Our target was an Hpt domain-containing protein from unclassified Lachnospiraceae, with this sequence: MDLQTKMRLERLGMDVPSTLARFLDNEKMLIKFLKKFEADDNMVKLTAAIKGGDVKTAFEAAHVLKGISANLSLGNLNTLISEQTELLRKEHLTQAGKMLPEVQEAYDEAKQIISILKV

We began with this nanobody, numbered sequentially rather than by an antibody scheme: EVQLVESGGGLVQAGESLRLSCAASGSISDKYHMGWYRQPPGKQREGVAAILNEELNIYAESVKGRFAISKANAKNTVYLQMNSLRPEDTAVYYCKVFQKKVPYWGQGTQVTVSS

Predicted starting complex, target first:
């Protein structure tokens, strides 16, 4: 893995050596799984559910994003979405809603960096 | 500090199956990763299978659908079930434990598949 790619992934909060180990020390495989994230729609579902007052749907979308970000080692997003997931589990919708700008920003940064990765 | 005991290698005919085992012992952390790698003759070591989480495993494309990785919950043990073996699966197979940013490797077990 070249230095530029490593630095880009580290900006997302990834521990690159540990993540590569989980993906068979295979950079192409890791990037392939990261590219699947580009098709994710759970951030749209999460945002709509919070704005609509639907705590159960919001929790379900946040919980999926927590799992995806953990599997892909997107540490910055995973930290924020994990906190938001717990607020939604406790039905603290207003507090979870206040986190949306931060969660959205981390999600968008992940999408943008992943979009420029080459196989 | 970590010991890996591999078993189950051998000589088989194409189309047969083998089951590899790897038991980890010693100072095993709460957060560790186990997987299988192989080194074919004259080639670099390559990844074969790993457990990503409790619901998802990762496989090299060349073994997908033929090999299955699994974990024994109480034994820090992983298995590699190798079905429909081919001559190109001939390699030394290695178990790996990764914890605390340190890789630990087994000594390897030879798998030889003859046509």
């Amino acid at each position: 893995m070249d230095l530029q790619t490593k630095m880009r992934l580290e900006r997302l909060g990834m521990d690159v050596p540990s993540t590569l180990a989980r993906f068979l020390d295979n950079e192409k495989m890791l990037i392939k799984f990261l590219k699947k994230f580009e098709a994710d729609d759970n951030m749209v579902k999460l945002t709509a559910a919070i704005k609509g007052g639907d705590v159960k749907t919001a929790f379900e979308a946040a919980h999926v994003l927590k799992g995806i970000s953990a599997n892909l080692s997107l540490g910055n997003l995973n930290t924020l979405i994990s906190e938001q997931t717990e607020l939604l589990r406790k039905e603290h919708l207003t507090q979870a809603g206040k986190m949306l700008p931060e969660v959205q920003e981390a999600y968008d940064e992940a999408k943008q960096i992943i979009s420029i990765l080459k196989v | 500090e970590v010991q890996l005991v591999e078993s189950g290698g051998g000589l088989v005919q194409a189309g047969e199956s083998l089951r590899l085992s790897c038991a980890a012992s010693g100072s095993i952390s709460d957060k560790y990763h186990m997987g299988w790698y192989r080194q074919p003759p004259g080639k670099q070591r390559e990844g074969v299978a790993a457990i990503l989480n409790e619901e998802l495993n990762i496989y090299a494309e060349s073994v997908k659908g033929r090999f299955a990785i699994s974990k024994a919950n109480a034994k820090n043990t992983v298995y590699l079930q190798m079905n429909s073996l081919r001559p190109e699966d001939t390699a030394v197979y290695y178990c790996k434990v990764f914890q605390k940013k340190v890789p630990y490797w087994g000594q390897g077990t030879q798998v030889t598949v003859s046509s």

The site combined helical target residues, including A21, R22, M29, F33, G67, A70 and N71, with loop residues such as F23, L24 and D25. Every structure and binding effect you will meet here was computed, not measured. Each mutant was built from, and compared with, the best design so far, which I'll call the parent.

The first mutant paired L52E in CDR2 with F98G in CDR3, and was predicted to be very harmful. Binder L52 had rested against target R22, F23 and N71, and binder F98 against target P17, S18 and A21. With one hydrophobic side chain swapped for a charge and the other removed, no reliable pose emerged.

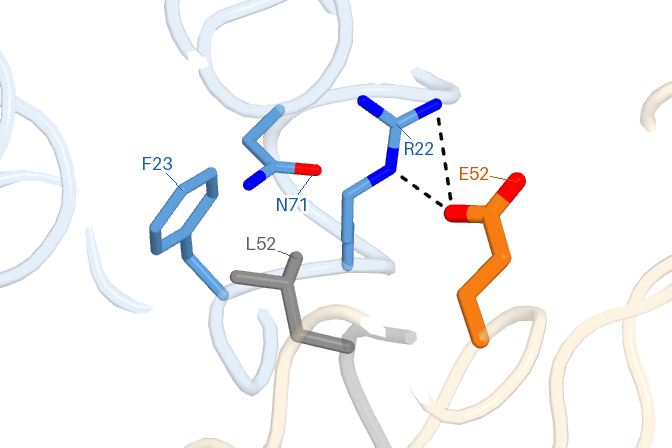
L52E beside target R22, F23 and N71, with the old side chain gray, the new one orange and the target's residues blue. Each close-up shows one of several predicted models, with close polar atoms joined by dashes; the text follows the consensus of the predictions, so the two can differ.

Next came N53F and L56F in CDR2, which were expected to help. Binder N53 had hydrogen-bonded to target N71; F53 did so through its backbone and packed against target A70 and N71. Binder F56 reached target F33 and N71, where leucine had made no lasting contact. Binder H33 also gained a hydrogen bond to target R22. The rings probably covered more surface, though I can't divide the credit. This mutant became the parent.

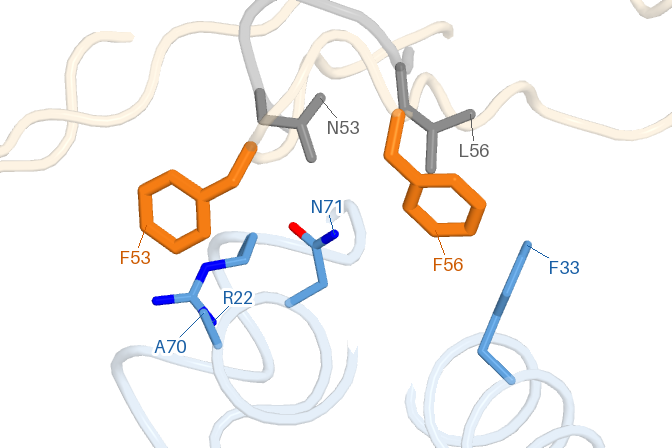
N53F and L56F with target R22, F33, A70 and N71.

L52F with F56Y, again in CDR2, was expected to hurt. Binder F52 kept leucine's partners, but Y56 only grazed target F33 and N71. Binder F53 also lost its contact with target A70 and its backbone bond to N71. Extra bulk or the new hydroxyl may have unsettled the loop.

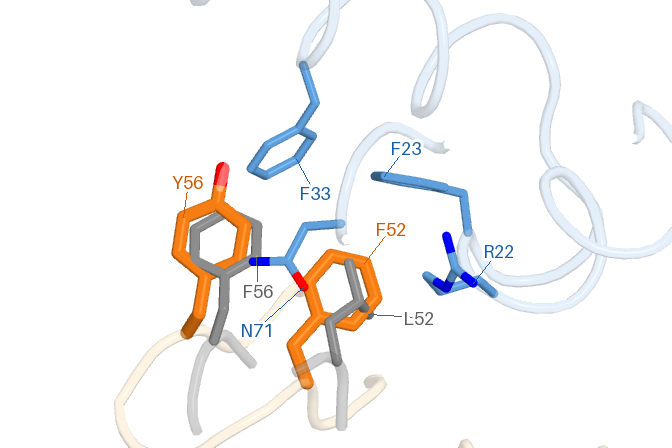
L52F and F56Y with target R22, F23, F33 and N71.

The prediction for F56P with F98W was severe harm. Proline gave up the packing of binder F56 on target F33 and N71. Binder W98 added target P17 to S18 and A21, and binder E54 settled against target G67, but these gains evidently did not compensate.

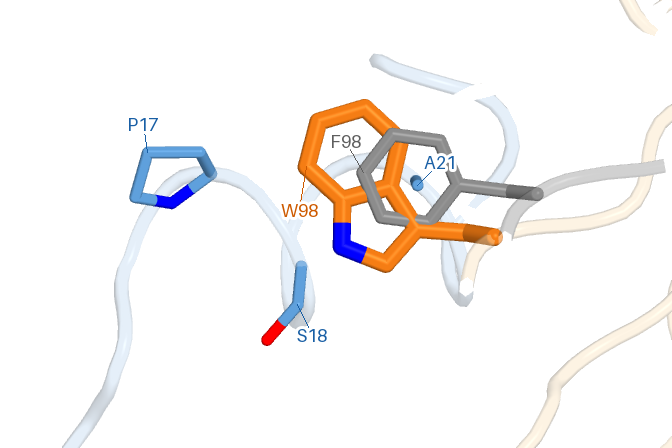
F98W with target P17, S18 and A21.

H33T in CDR1 and E54Y in CDR2 were predicted to be very helpful. Binder T33 still packed on target R22, though without histidine's hydrogen bond. Binder E54 had only brushed target H63 and G67, whereas Y54 lay against G67. Glycine leaves a helix surface exposed, which plausibly suits a flat ring. Binder K96 also gained a hydrogen bond to the backbone of target A21. Both substitutions joined N53F and L56F in the new parent.

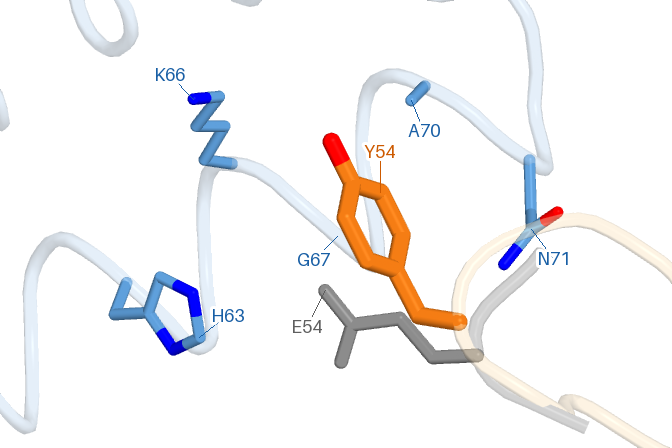
E54Y with target H63, K66, G67, A70 and N71.

In CDR3, K100G with V102A was expected to hurt. Neither position held a steady target contact before or after, so the contacts offered no explanation. Glycine might have loosened the loop.

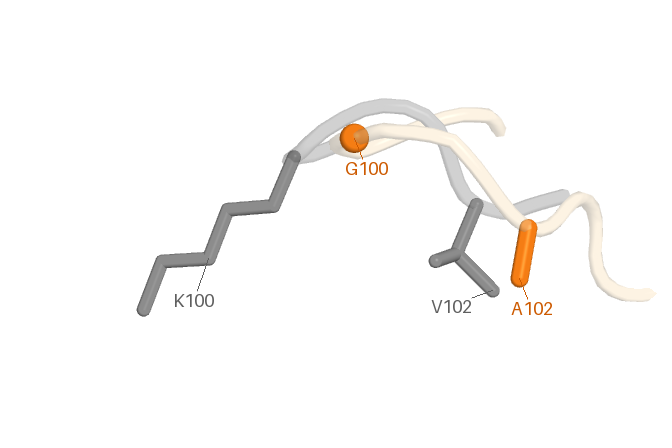
K100G and V102A, with no target residue near enough to draw.

Pairing V102A with I28L in CDR1 was predicted to be harmless, and the parent stayed. Both positions remained out of steady contact with the target. That made K100G the likelier culprit in the previous mutant.

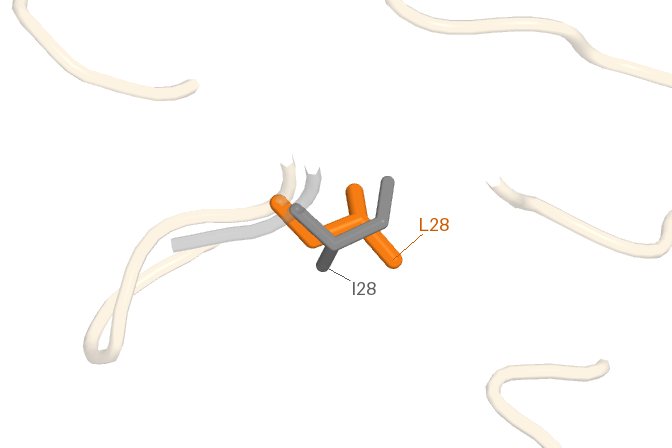
I28L, with no target residue close enough to show.

F53I in CDR2 and K101Q in CDR3 were expected to hurt badly. Binder I53 kept the backbone bond to target N71 but lost the ring's packing on R22, A70 and N71. Binder K101 had formed a salt bridge with target D15, while neutral glutamine merely skimmed D15 and S18. Either loss could have mattered, despite new contacts from binder Y54 to target A70 and N71.

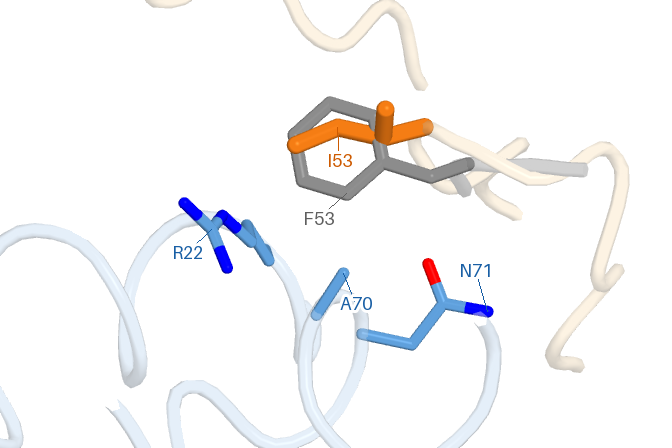
F53I with target R22, A70 and N71.

I58D with Y59I, in CDR2, was predicted to be highly harmful. Binder I58 had nestled among target F23, L24, M29 and F33, while binder Y59 had hardly reached M29. The mutant had no dependable pose. I suspect the aspartate, because burying a charge in such an oily patch is costly.

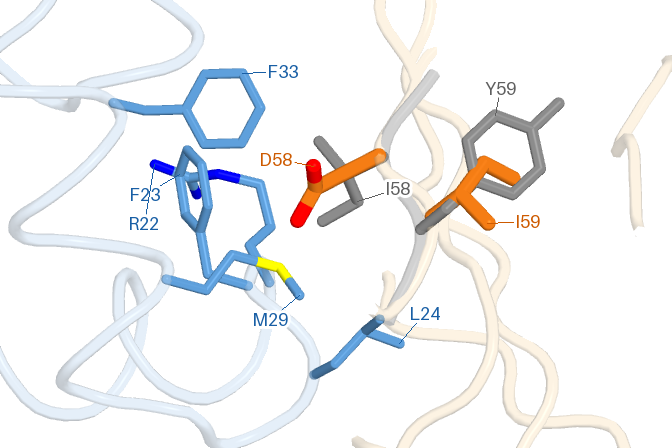
I58D and Y59I laid onto the parent's pose, with target R22, F23, L24, M29 and F33.

For A50R with Y54L, both in CDR2, the expectation was that they would hurt a great deal. Binder A50 had touched target L24; arginine reached R22 as well, bringing like charges together. Binder L54 packed on target V64 in addition to G67. Meanwhile, binder T33 lost target R22, and framework Y37 lost both target L24 and its hydrogen bond to D25. The long arginine may have pried the surfaces apart.

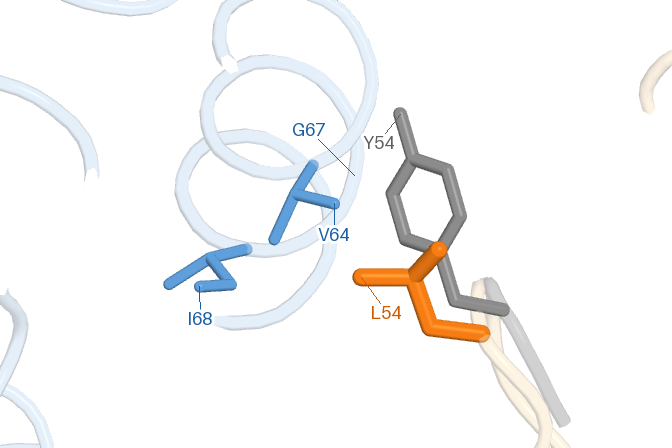
Y54L with target V64, G67 and I68, the old binder laid onto the new pose.

V102A and P103H in CDR3 were predicted to be harmless, with no gain to carry forward. Neither original residue had a steady target contact. Afterwards, binder A102 still had none, and H103 only brushed target A21.

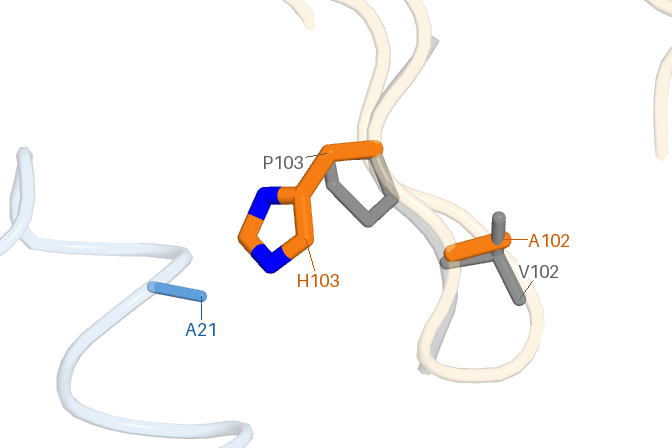
P103H and V102A with target A21.

Back in CDR2, Y54E with I58L was expected to hurt. Returning binder position 54 to glutamate reduced the packing on target G67 to a light touch there and on H63. Binder L58 kept target F23, M29 and F33 but lost L24, suggesting that the branching of the side chain mattered as well as its greasiness.

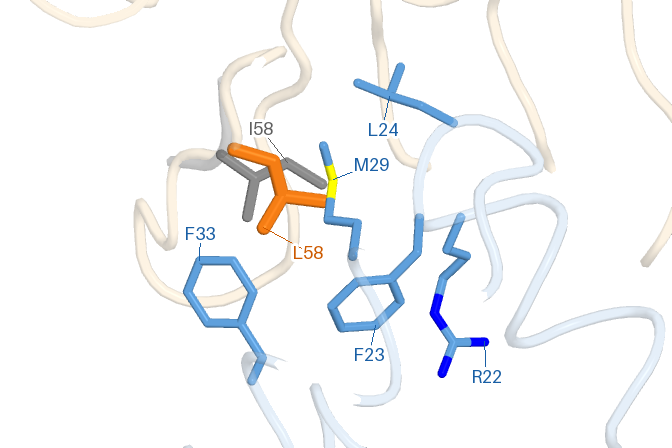
I58L with target R22, F23, L24, M29 and F33.

S29H in CDR1 with F98I in CDR3 was predicted to be harmless, so the parent stood. Binder position 29 made no steady contact either way. Binder I98 held target A21 but released S18, which binder K101 picked up. Binder K96 lost its bond to the backbone of target A21, so that bond looked dispensable.

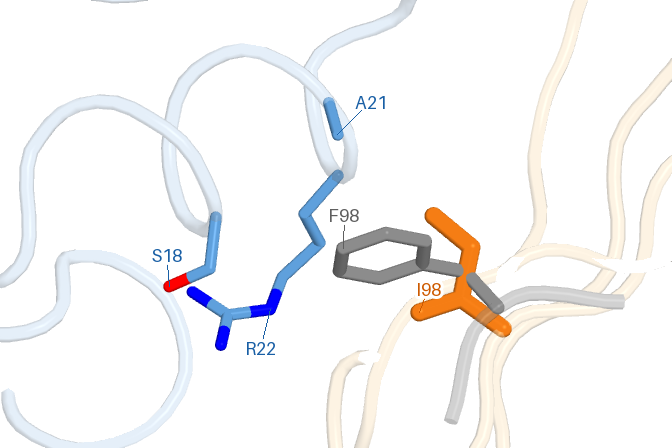
F98I with target S18, A21 and R22.

T33Y in CDR1 with F98L in CDR3 was predicted to be harmful. Binder Y33 added a hydrogen bond to its packing on target R22, and binder L98 traded target S18 for R22 while keeping A21. Binder Y54 gained target H63, but binder F53 lost R22. Perhaps the newcomers crowded the arginine; an extra hydrogen bond was no guarantee of improvement.

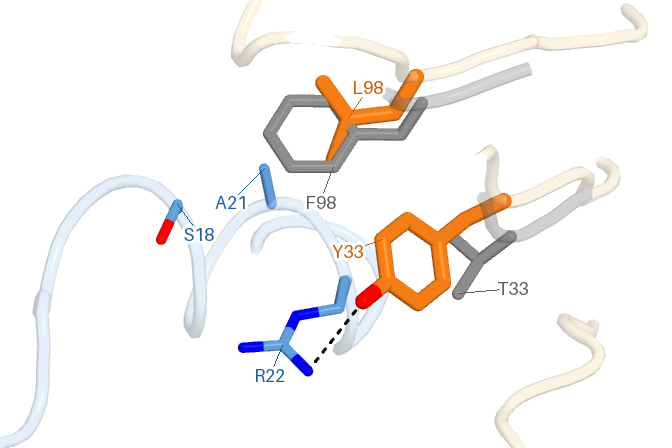
F98L and T33Y with target S18, A21 and R22.

The CDR2 substitutions F53T and I58W were expected to hurt severely. No trustworthy pose was found, so I can only reason from the parent. Threonine removed the ring that lay on target R22, A70 and N71, and tryptophan may have been too large for the patch of target F23, L24, M29 and F33.

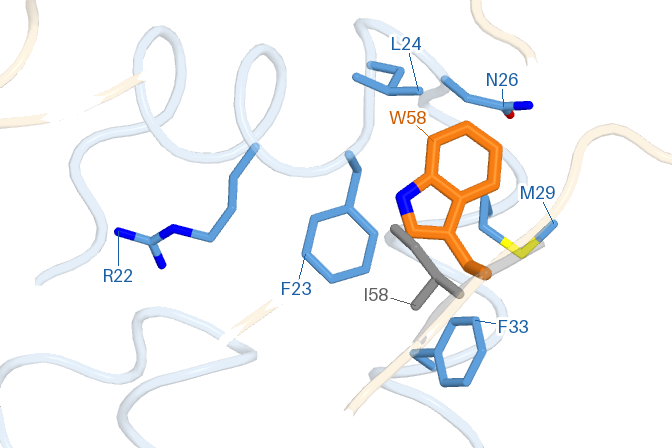
I58W with target R22, F23, L24, N26, M29 and F33.

F53I with I58L, at those same positions, was predicted to be very harmful. Binder I53 retained target A70 and the backbone bond to N71, but stopped packing on R22 and N71. Binder L58 again lost target L24, and binder K96 its bond to target A21. Every mutant that replaced F53 had fared much worse, which pointed to the ring, although it never changed alone.

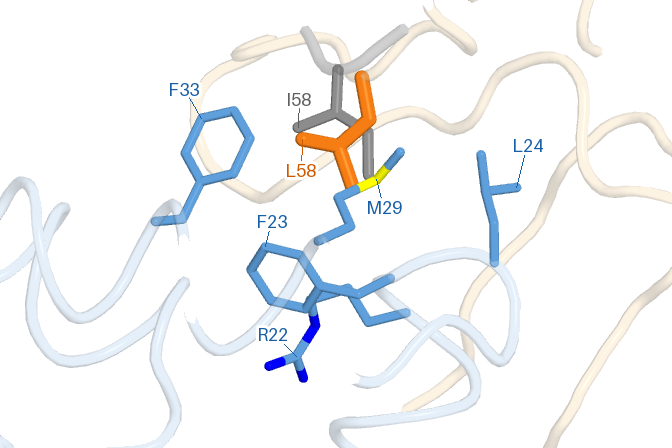
I58L among target R22, F23, L24, M29 and F33.

Y54W in CDR2 with F98W in CDR3 was expected to hurt greatly. Binder W54 added target A70 to G67, and binder W98 kept target S18 and A21. Binder K96 lost its bond to target A21, but that had been tolerated before, so the contacts explained little. Both mutants carrying W98 did poorly, hinting that it was too bulky.

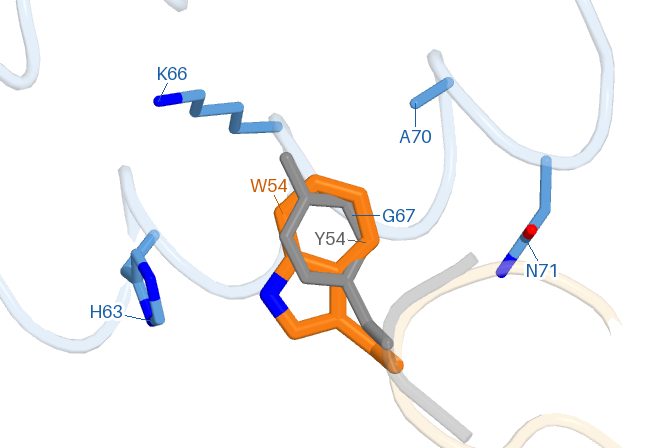
Y54W with target H63, K66, G67, A70 and N71.

The best design overall therefore carried H33T, N53F, E54Y and L56F. It had a confidently modelled interface and was predicted to be far better than the start. Here is its sequence: EVQLVESGGGLVQAGESLRLSCAASGSISDKYTMGWYRQPPGKQREGVAAILFYEFNIYAESVKGRFAISKANAKNTVYLQMNSLRPEDTAVYYCKVFQKKVPYWGQGTQVTVSS

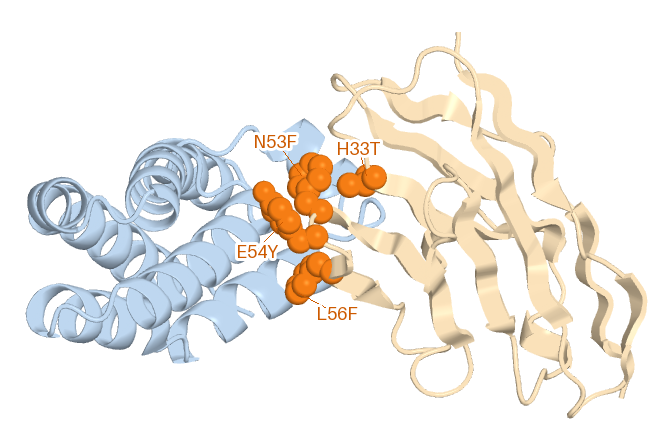
The final complex, with the target pale blue, the binder pale orange and side chains that differ from the start as orange spheres.

So what did this target want? Above all, the predictions favored a hydrophobic, aromatic CDR2: F53 over target R22, A70 and N71, Y54 against target G67, and F56 against target F33 and N71. Around those rings they favored aliphatic residues, with L52 on target R22, F23 and N71, I58 in the patch of target F23, L24, M29 and F33, and small A50 by target L24. A compact T33 suited target R22, and binder position 98 accepted phenylalanine or isoleucine against target A21.

Polar contacts completed the model. Binder Y37 and K96 engaged target D25, binder K101 paired with target D15, and binder E61 with target K32. Of these, only K101 was ever substituted. Binder K64 sat near the like charges of target K32 and K36, also untested. Binder positions 28, 29, 102 and 103 tolerated the changes tried.

The predictions argued against charges at binder positions 50, 52 and 58, against losing the rings at 53, 54 and 56, against tryptophan at 54, 58 and 98, and probably against glycine at 100. Because substitutions always came in pairs, these preferences remained inferences about individual residues.